# Fitting a nanobody to the charged helices of a DUF4148 protein

A helical surface crowded with arginines and lysines, and interrupted by acidic side chains, is awkward to bind. Water already satisfies those charges, and the alanines and valine among them offer little hydrophobic area to bury. This was the problem posed by a DUF4148 domain-containing protein from Bacteroidota.

Target: MAVLSLLSVALYAQNATPRANARQKAQRVRIAEGRADGDLTNAEAAALNKQQRHIRRTERRAKADGTVTVAEKKKIERKQDRANRNIRRAKNNSITPNN

Starting nanobody: QVQLVESGGGLVQPGGSLRLSCAASGFTFNKYRMNWVRQPPGKGLEWVSGINKSGKVSTYADSVEGRFTIIRDNDKKMVYLQMTSLKTEDTAVYYCAKDKDRYGGSLDVEYLEISEGQGTQVTVSS

Predicted complex (target, then binder):
């Protein structure tokens, strides 16, 4: 039991993406809040959620071999940056531009 | 200028309850997501809870989920934190905070404009 636990921790550490996980949670909350606040239409929220699923698939592929490379982490971050811009654009499109 | 004034802290025993209040002024309150953060003794700031501008969606740090409830009143420009089942590890100075950005993105203190006041002290001790 203890030996398997130590091996599992080591494999998990090589495959961990804590920054990407935190950003994914934040972006899901932002989309849900946008729907609840009327800042996102149903169509906009659906498109943004589809983008989130694509990012999750990219993350799963990067983890498939047990190690997430620096290049794979950068690819995930670039996709999350694009998703962030798309969320901001969609919410701004739904809000009066007097700010 | 943004002003956030916290109150309602105190000394309670483990298992007790408290309700914190935050009076907000100096900005268009109903256009911003609002938050509670806390600073435990000798530690940095940590995010506790947030609520969207309409008050319909609330989020919580894992350590307080199920025990704390964030509420806002946009007419009175108030934020509340109802705390129950308090633990000694909840001991901290609690601060109110608004998101820096109307478009969201904060579950981290980096994205928050935190009260410049004294906060409100919560002490949970047997």
């Amino acid at each position: 039991m203890a030996v398997l636990s130590l091996l599992s921790v080591a494999l998990y550490a090589q495959n961990a993406t804590p920054r990407a996980n935190a950003r994914q949670k934040a972006q899901r909350v932002r989309i849900a809040e946008g729907r609840a606040d009327g800042d996102l239409t149903n169509a906009e929220a659906a498109a943004l959620n589809k983008q989130q699923r694509h990012i999750r698939r990219t993350e799963r592929r990067a983890k498939a071999d047990g190690t997430v490379t620096v290049a794979e982490k950068k690819k995930i971050e670039r996709k999350q940056d694009r998703a962030n811009r798309n969320i901001r654009r969609a919410k701004n499109n739904s809000i009066t531009p007097n700010n | 200028q943004v002003q956030l004034v916290e109150s309602g802290g105190g000394l309670v025993q483990p298992g007790g309850s408290l309700r914190l209040s935050c009076a907000a002024s100096g900005f268009t309150f109903n256009k911003y997501r609002m938050n509670w953060v806390r600073q435990p003794p000798g530690k940095g700031l940590e995010w506790v809870s947030g609520i969207n501008k309409s008050g319909k969606v609330s989020t919580y740090a894992d350590s307080v989920e199920g025990r704390f409830t964030i509420i806002r009143d946009n007419d009175k420009k108030m934020v509340y934190l109802q705390m129950t089942s308090l633990k000694t590890e909840d001991t901290a100075v609690y601060y109110c905070a608004k998101d820096k950005d109307r478009y969201g993105g904060s579950l981290d203190v980096e994205y928050l404009e935190i009260s410049e006041g004294q906060g409100t002290q919560v002490t949970v001790s047997s």

Numbering is sequential along each chain and follows no antibody scheme. All structures and outcomes were computed, with nothing measured experimentally.

Initially, binder Arg33, Asn52, Lys53, Ser54 and Val57 met an acidic patch formed by target Glu33, Asp37 and Asp39. Binder Asp101 and Tyr103 engaged the region around target Arg88, while binder Thr59 and Leu107 covered target Lys25, Ala26 and Val29. Each design was compared with its parent, the best sequence up to that point.

## Design 1: Thr28Asn, Asn52Leu, Arg102Pro, Leu107Phe

Predicted binding after these four mutations was far worse than the parent's. Binder Asn52 had hydrogen-bonded to target Asp37, which a leucine side chain cannot do, and proline may have constrained the third binding loop. No reliable pose emerged to check either idea.

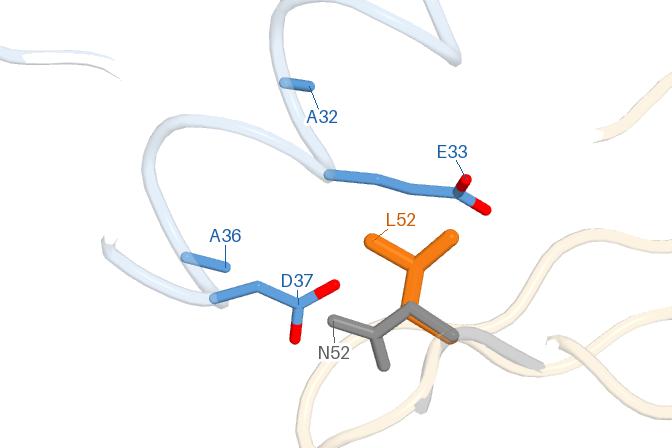
Asn52Leu overlaid on the parent's pose near target Glu33 and Asp37, with the old side chain gray, the new one orange and target residues blue. In every panel, a dashed line is a polar contact in that particular model; the text goes by what most predictions agree on, which may be fewer bonds.

## Design 2: Asn52Arg, Asp101Gln, Tyr103Gln, Gly105Trp

With this set, the nanobody's modelled hold loosened sharply, and its placement became uncertain. The glutamines removed both the charge that had paired with target Arg88 and the ring that had rested against target Arg88 and Asn92, plausibly weakening that whole corner.

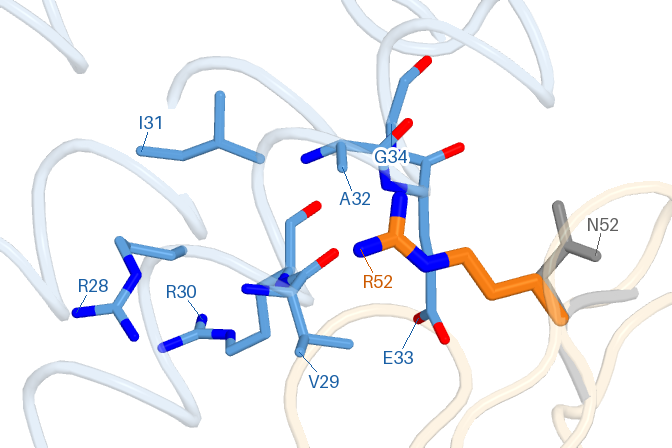
Asn52Arg laid onto the parent's pose beside target Val29, Arg30 and Glu33.

## Design 3: Arg33Tyr, Gly105Arg

Arg33Tyr with Gly105Arg greatly decreased predicted affinity and left no convincing complex. Tyrosine could not replace binder Arg33's salt bridge to target Glu33, and the new arginine may have been repelled by target Arg30.

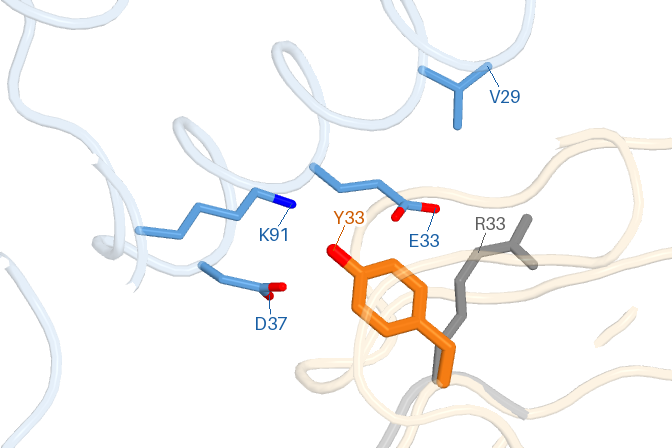
Arg33Tyr superimposed on the parent's pose near target Glu33 and Asp37.

## Design 4: Asn52Ser, Arg102Glu, Leu107Asn, Tyr111Asp

Computed binding of this variant was much poorer than the parent's. It shortened the binder's side chain at target Asp37 and made polar the one lying on target Lys25 and Ala26. Without a dependable pose, neither could be blamed over the two added acids.

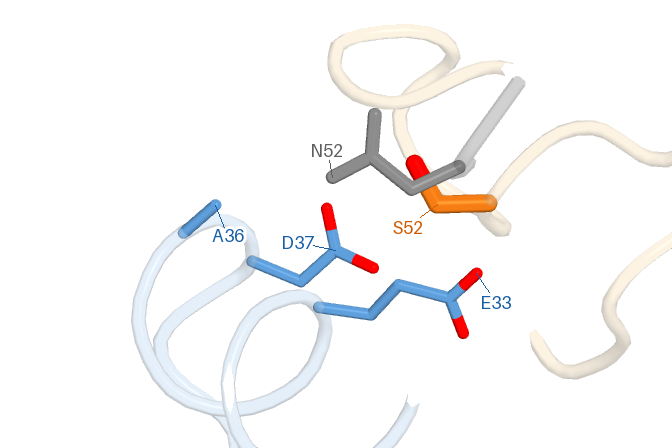
Asn52Ser with target Glu33, Ala36 and Asp37.

## Design 5: Asn52Gly, Lys56Thr, Arg102Ser, Gly105Leu

These mutations loosened the predicted hold, and the docking was unresolved. Glycine removed the amide that had bonded to target Asp37. The other three binder positions had only grazed the target, though replacing Gly105 might have restricted the loop.

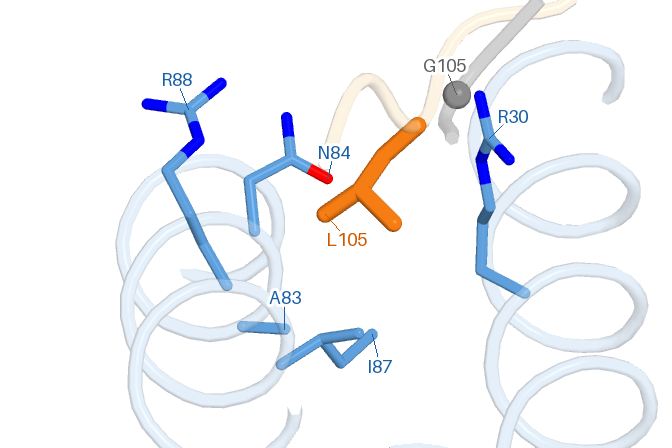
Gly105Leu with target Arg30, Asn84 and Arg88.

## Design 6: Lys31Leu, Asn52His, Gly105Trp, Leu107Asn

Expected affinity for this combination fell far below the parent's. Binder Gly105 had skimmed target Ala26 and Arg30, where tryptophan may have been too bulky, but the model was too uncertain to show a clash.

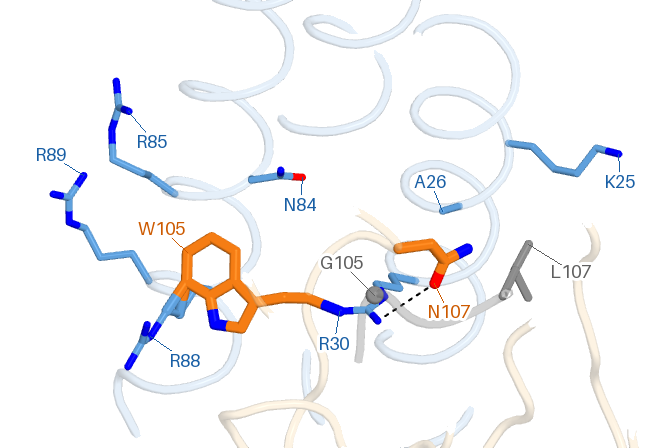
Gly105Trp and Leu107Asn with target Lys25, Ala26, Arg30 and Arg88.

## Design 7: Arg33Ala, Lys53Tyr, Arg102Thr, Leu107Glu

Binding after these changes was predicted to be far weaker, with no settled orientation. Binder Arg33 and Lys53 had formed salt bridges to target Glu33 and Asp39, so neutralizing both probably reduced attraction to the acidic patch.

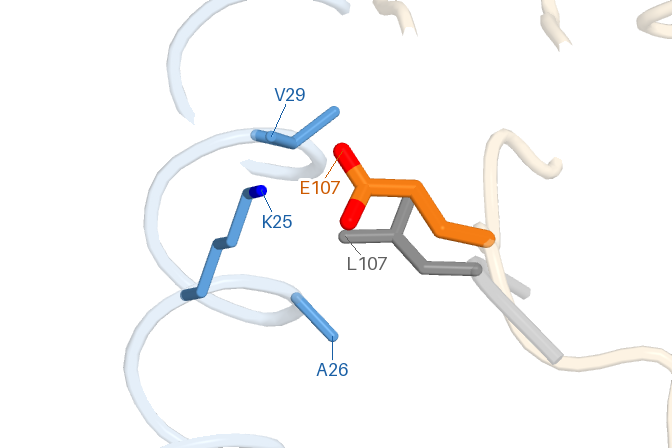
Leu107Glu overlaid on the parent's pose beside target Lys25, Ala26 and Val29.

## Design 8: Thr28Asn, Asn52Ser, Ser58Lys, Arg102Glu

With these substitutions, the computed grip slackened. Only binder Asn52 had made substantial contacts among the four, and serine may have fallen short of target Asp37. The new geometry was too doubtful to confirm this.

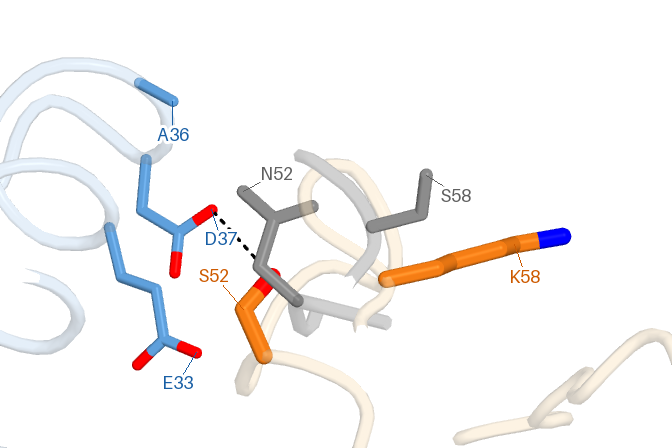
Asn52Ser and Ser58Lys with target Glu33, Ala36 and Asp37.

## Design 9: Arg33Tyr, Tyr103Asn, Gly105Thr, Leu107Tyr

This variant's predicted affinity dropped steeply, and it could not be placed reliably. It gave up the charge facing target Glu33 and the ring against target Arg88 and Asn92, perhaps undermining two anchors at once.

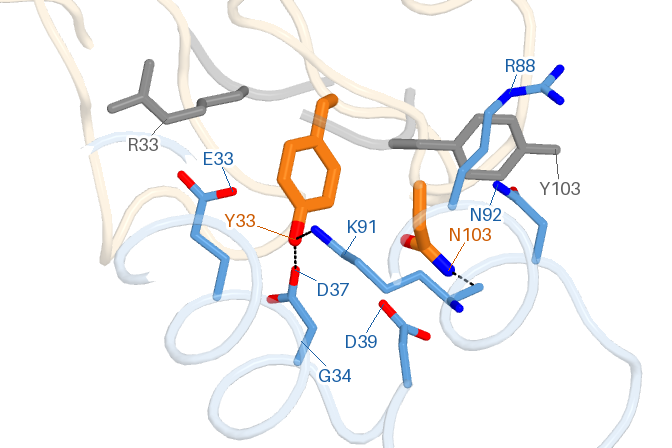
Tyr103Asn and Arg33Tyr with target Glu33, Arg88 and Asn92.

## Design 10: Asn52His, Val57Lys, Gly104Gln, Leu107Glu

Modelled binding after these mutations was much worse than the parent's. Lysine near target Glu33 and glutamate near target Lys25 looked complementary, yet no credible pose formed. The contacts did not explain the loss.

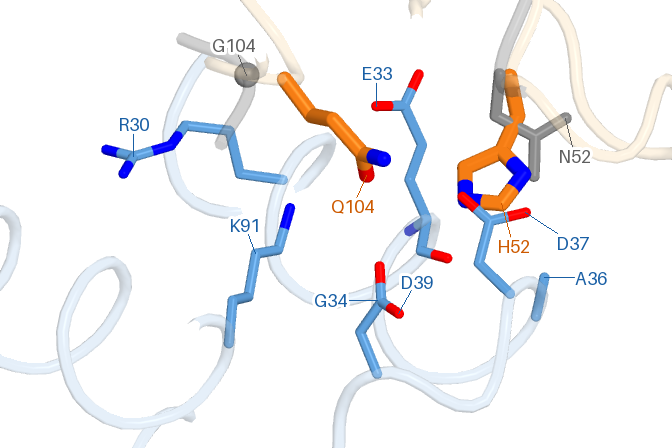
Asn52His and Gly104Gln laid onto the parent's pose near target Arg30, Glu33 and Asp37.

## Design 11: Lys31Gln, Lys53Gln, Asp101Tyr, Tyr103Glu

This set loosened the expected hold severely, leaving the arrangement undefined. The binder lost the residues that had salt-bridged target Asp39 and Arg88, and glutamate in place of its Tyr103 ring apparently did not compensate.

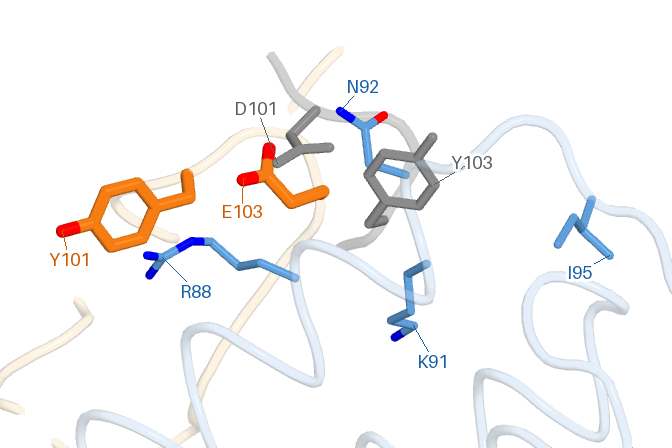
Tyr103Glu and Asp101Tyr with target Arg88, Lys91 and Asn92.

## Design 12: Arg33Phe, Val57Ile

Arg33Phe with Val57Ile greatly reduced computed affinity and gave no trustworthy pose. Both binder positions had contacted target Glu33, whose carboxylate probably fared poorly with hydrophobic neighbours and no arginine partner. The starting nanobody was still the parent.

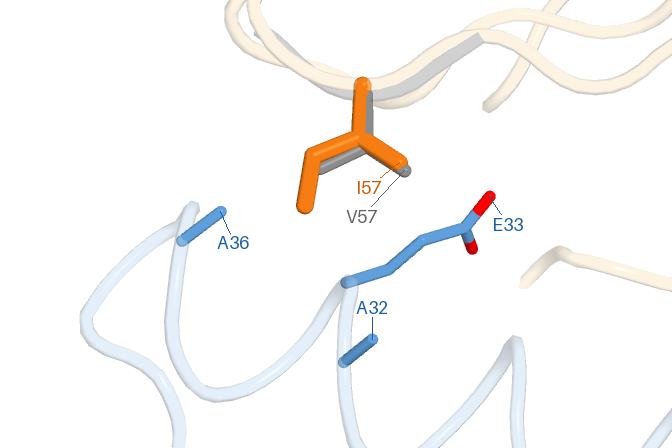
Val57Ile superimposed on the parent's pose near target Ala32, Glu33 and Ala36.

## Design 13: Asn52Ser, Val57Leu, Ser106Glu, Leu107Asn

Predicted binding after these four mutations was far better than the parent's, and the pose shifted. Binder Ser106 had made no lasting contact, whereas Glu106 formed salt bridges to target Arg23 and Arg30, hydrogen-bonded to target Gln27 and lay against target Asn84. Binder Asn107 kept leucine's contact with target Ala26 and reached target Ala22, hydrogen-bonding to its backbone.

Binder Leu57 now rested on target Val29 instead of Glu33, and binder Ser52 only brushed those two. Binder Arg33 lost its salt bridge, while binder Trp47 gained packing on target Ala22 and binder Lys53 a backbone hydrogen bond with target Glu33.

A carboxylate shared between two arginines was the likeliest source of the gain, although it was never introduced alone. Asn52Ser and Leu107Asn had also appeared together in design 4, so their value may depend on context. All four mutations were carried forward.

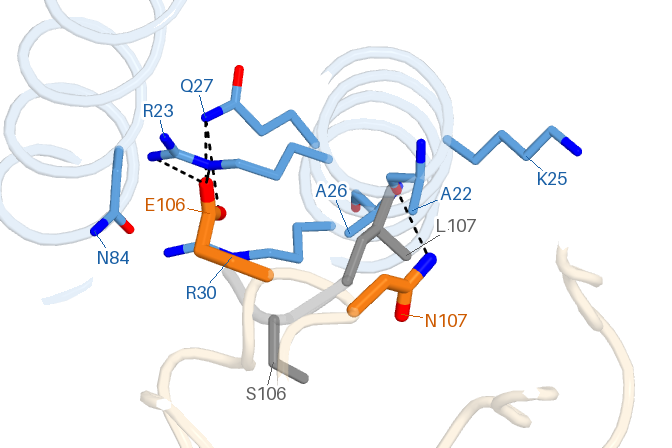
Ser106Glu and Leu107Asn with target Ala22, Arg23, Gln27 and Arg30, the old binder laid onto the new pose.

## Design 14: Ser52Thr, Arg102Gly

With Ser52Thr and Arg102Gly, the modelled hold tightened. Threonine, larger by a methyl group, packed against target Glu33 where serine had hardly reached. Binder Gly102 gave up a glancing contact with target Ile95, but may have relaxed the loop or eased repulsion from this basic surface. Binder Gly104 gained a backbone hydrogen bond with target Arg30, and binder Thr59 settled onto target Val29. The two effects could not be separated, and both mutations entered the new parent.

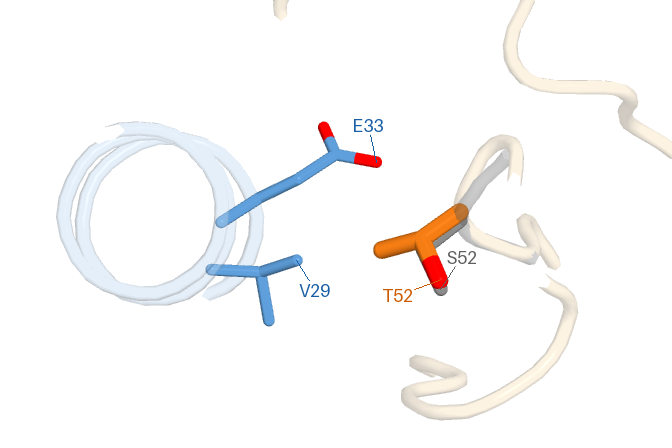
Ser52Thr with target Val29 and Glu33.

## Design 15: Thr59Trp, Asp101Glu, Tyr103Asp, Glu110Gln

Predicted affinity of this variant decreased greatly, with no clear binding mode. Glu110Gln removed the charge paired with target Arg19, and Tyr103Asp removed the ring lying on target Arg88, Lys91 and Asn92. Tryptophan may also have crowded target Lys25 and Val29.

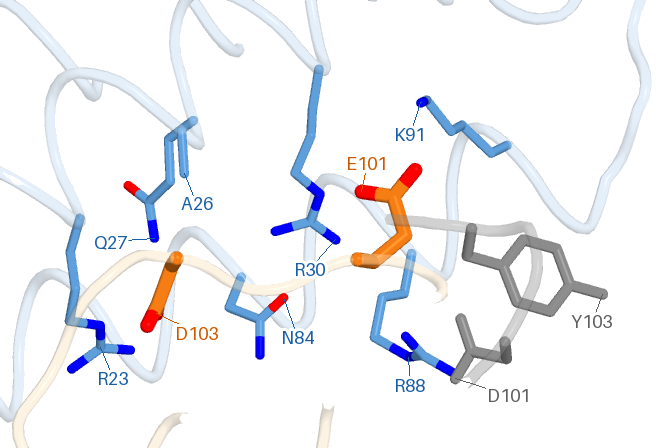
Tyr103Asp and Asp101Glu overlaid on the parent's pose near target Arg30, Arg88 and Lys91.

## Design 16: Thr52Gly, Glu106Tyr

Computed binding after Thr52Gly and Glu106Tyr was far worse than the parent's. Tyrosine lay against target Ala26, Val29 and Arg30, but the salt bridges to target Arg23 and Arg30 were gone. Glycine traded packing on target Glu33 for a backbone hydrogen bond. The pose moved, restoring binder Arg33's original salt bridge and separating binder Trp47 from target Ala22. This suggested that Glu106 had helped fix the parent's orientation, though losing Thr52 may have contributed.

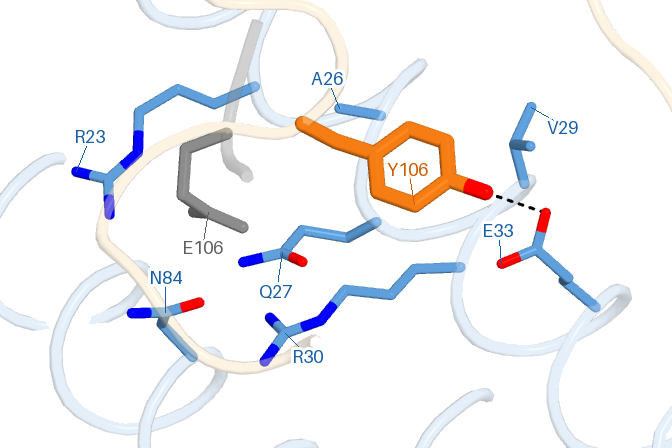
Glu106Tyr with target Arg23, Ala26, Val29 and Arg30.

## Design 17: Arg33Thr, Asp101Ser, Gly104Asp, Asp108Ser

These changes weakened the predicted grip drastically, and no pose could be trusted. Serines could not replace the aspartates' salt bridges to target Arg88 and Arg19. A side chain at binder position 104 may also have disturbed its backbone bond with target Arg30.

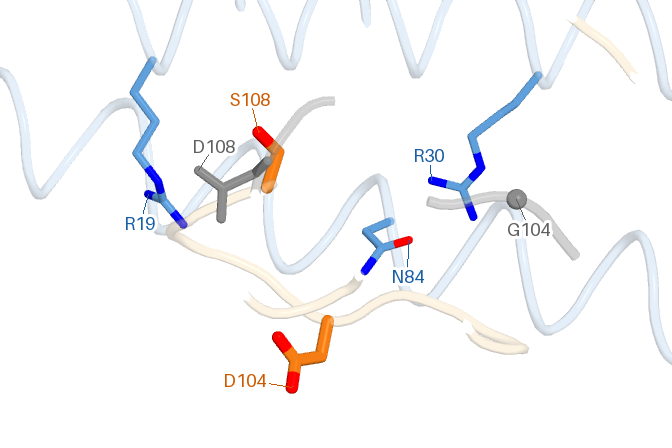
Gly104Asp and Asp108Ser laid onto the parent's pose near target Arg19, Arg30 and Asn84.

## Design 18: Tyr103Asp, Tyr111Gln

Tyr103Asp with Tyr111Gln left expected affinity far below the parent's and the complex poorly defined. Binder Tyr111 had been peripheral, so losing Tyr103's packing and its hydrogen bond to target Asn92 was the likelier cause. Extra negative charge apparently was no substitute.

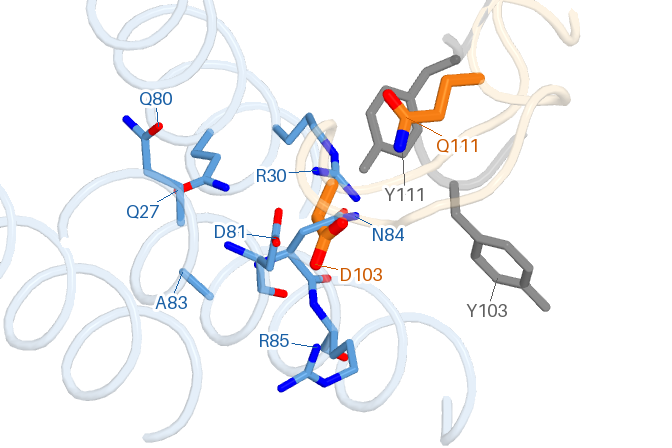
Tyr103Asp and Tyr111Gln superimposed on the parent's pose near target Arg30, Asp81 and Asn84.

## Design 19: Asp101Ile, Tyr103Phe, Asp108Glu, Glu110Ala

Binding after these mutations was predicted to be much worse, without a secure placement. Phenylalanine kept the ring but lacked the hydroxyl that probably bonded to target Asn92. Isoleucine and alanine removed charges paired with target Arg88 and Arg19, so the hydroxyl's own worth remained unknown.

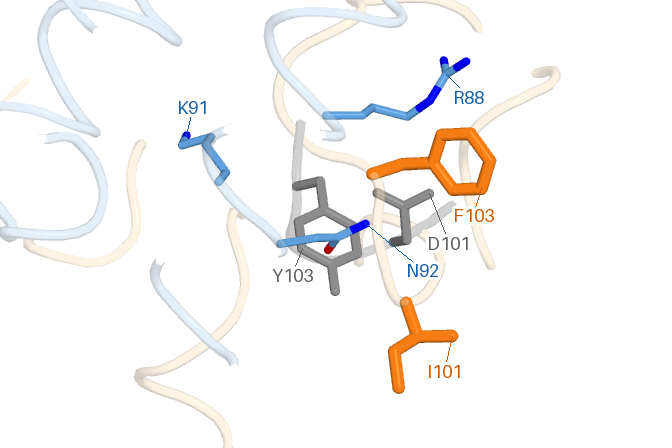
Tyr103Phe and Asp101Ile with target Arg88, Lys91 and Asn92.

## What the predictions favor

Design 14 was the best overall, with predicted binding far better than the start's. It carried Asn52Thr, Val57Leu, Arg102Gly, Ser106Glu and Leu107Asn.

Final nanobody: QVQLVESGGGLVQPGGSLRLSCAASGFTFNKYRMNWVRQPPGKGLEWVSGITKSGKLSTYADSVEGRFTIIRDNDKKMVYLQMTSLKTEDTAVYYCAKDKDGYGGENDVEYLEISEGQGTQVTVSS

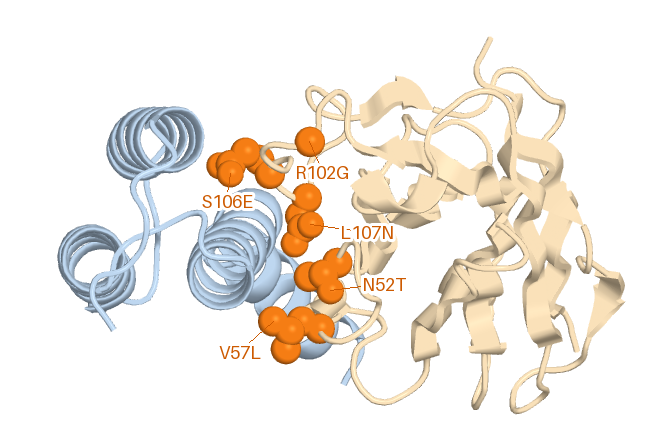
The final complex, with the target pale blue, the binder pale orange and side chains that differ from the start as orange spheres.

The predictions favor carboxylates positioned to meet particular basic residues: binder Glu106 at target Arg23 and Arg30, binder Asp101 at target Arg88, binder Asp108 and Glu110 at target Arg19, and binder Asp62 and Glu65 at target Lys25. Binder Lys53 supplies the opposite charge for target Asp37.

Around those pairs, they favor binder Tyr103's ring across target Arg88, Lys91 and Asn92, glycines at binder positions 102 and 104, and an amide at binder position 107 for the backbone of target Ala22. Moderately sized side chains, binder Thr52, Leu57 and Thr59, suit the helix face around target Val29 and Glu33.

They disfavor combinations that strip the paired acids, exchange binder Tyr103 for a smaller polar residue, or put bulk on the loop's glycines. Because every design changed several residues, these preferences are inferences from groups of mutations and their modelled contacts.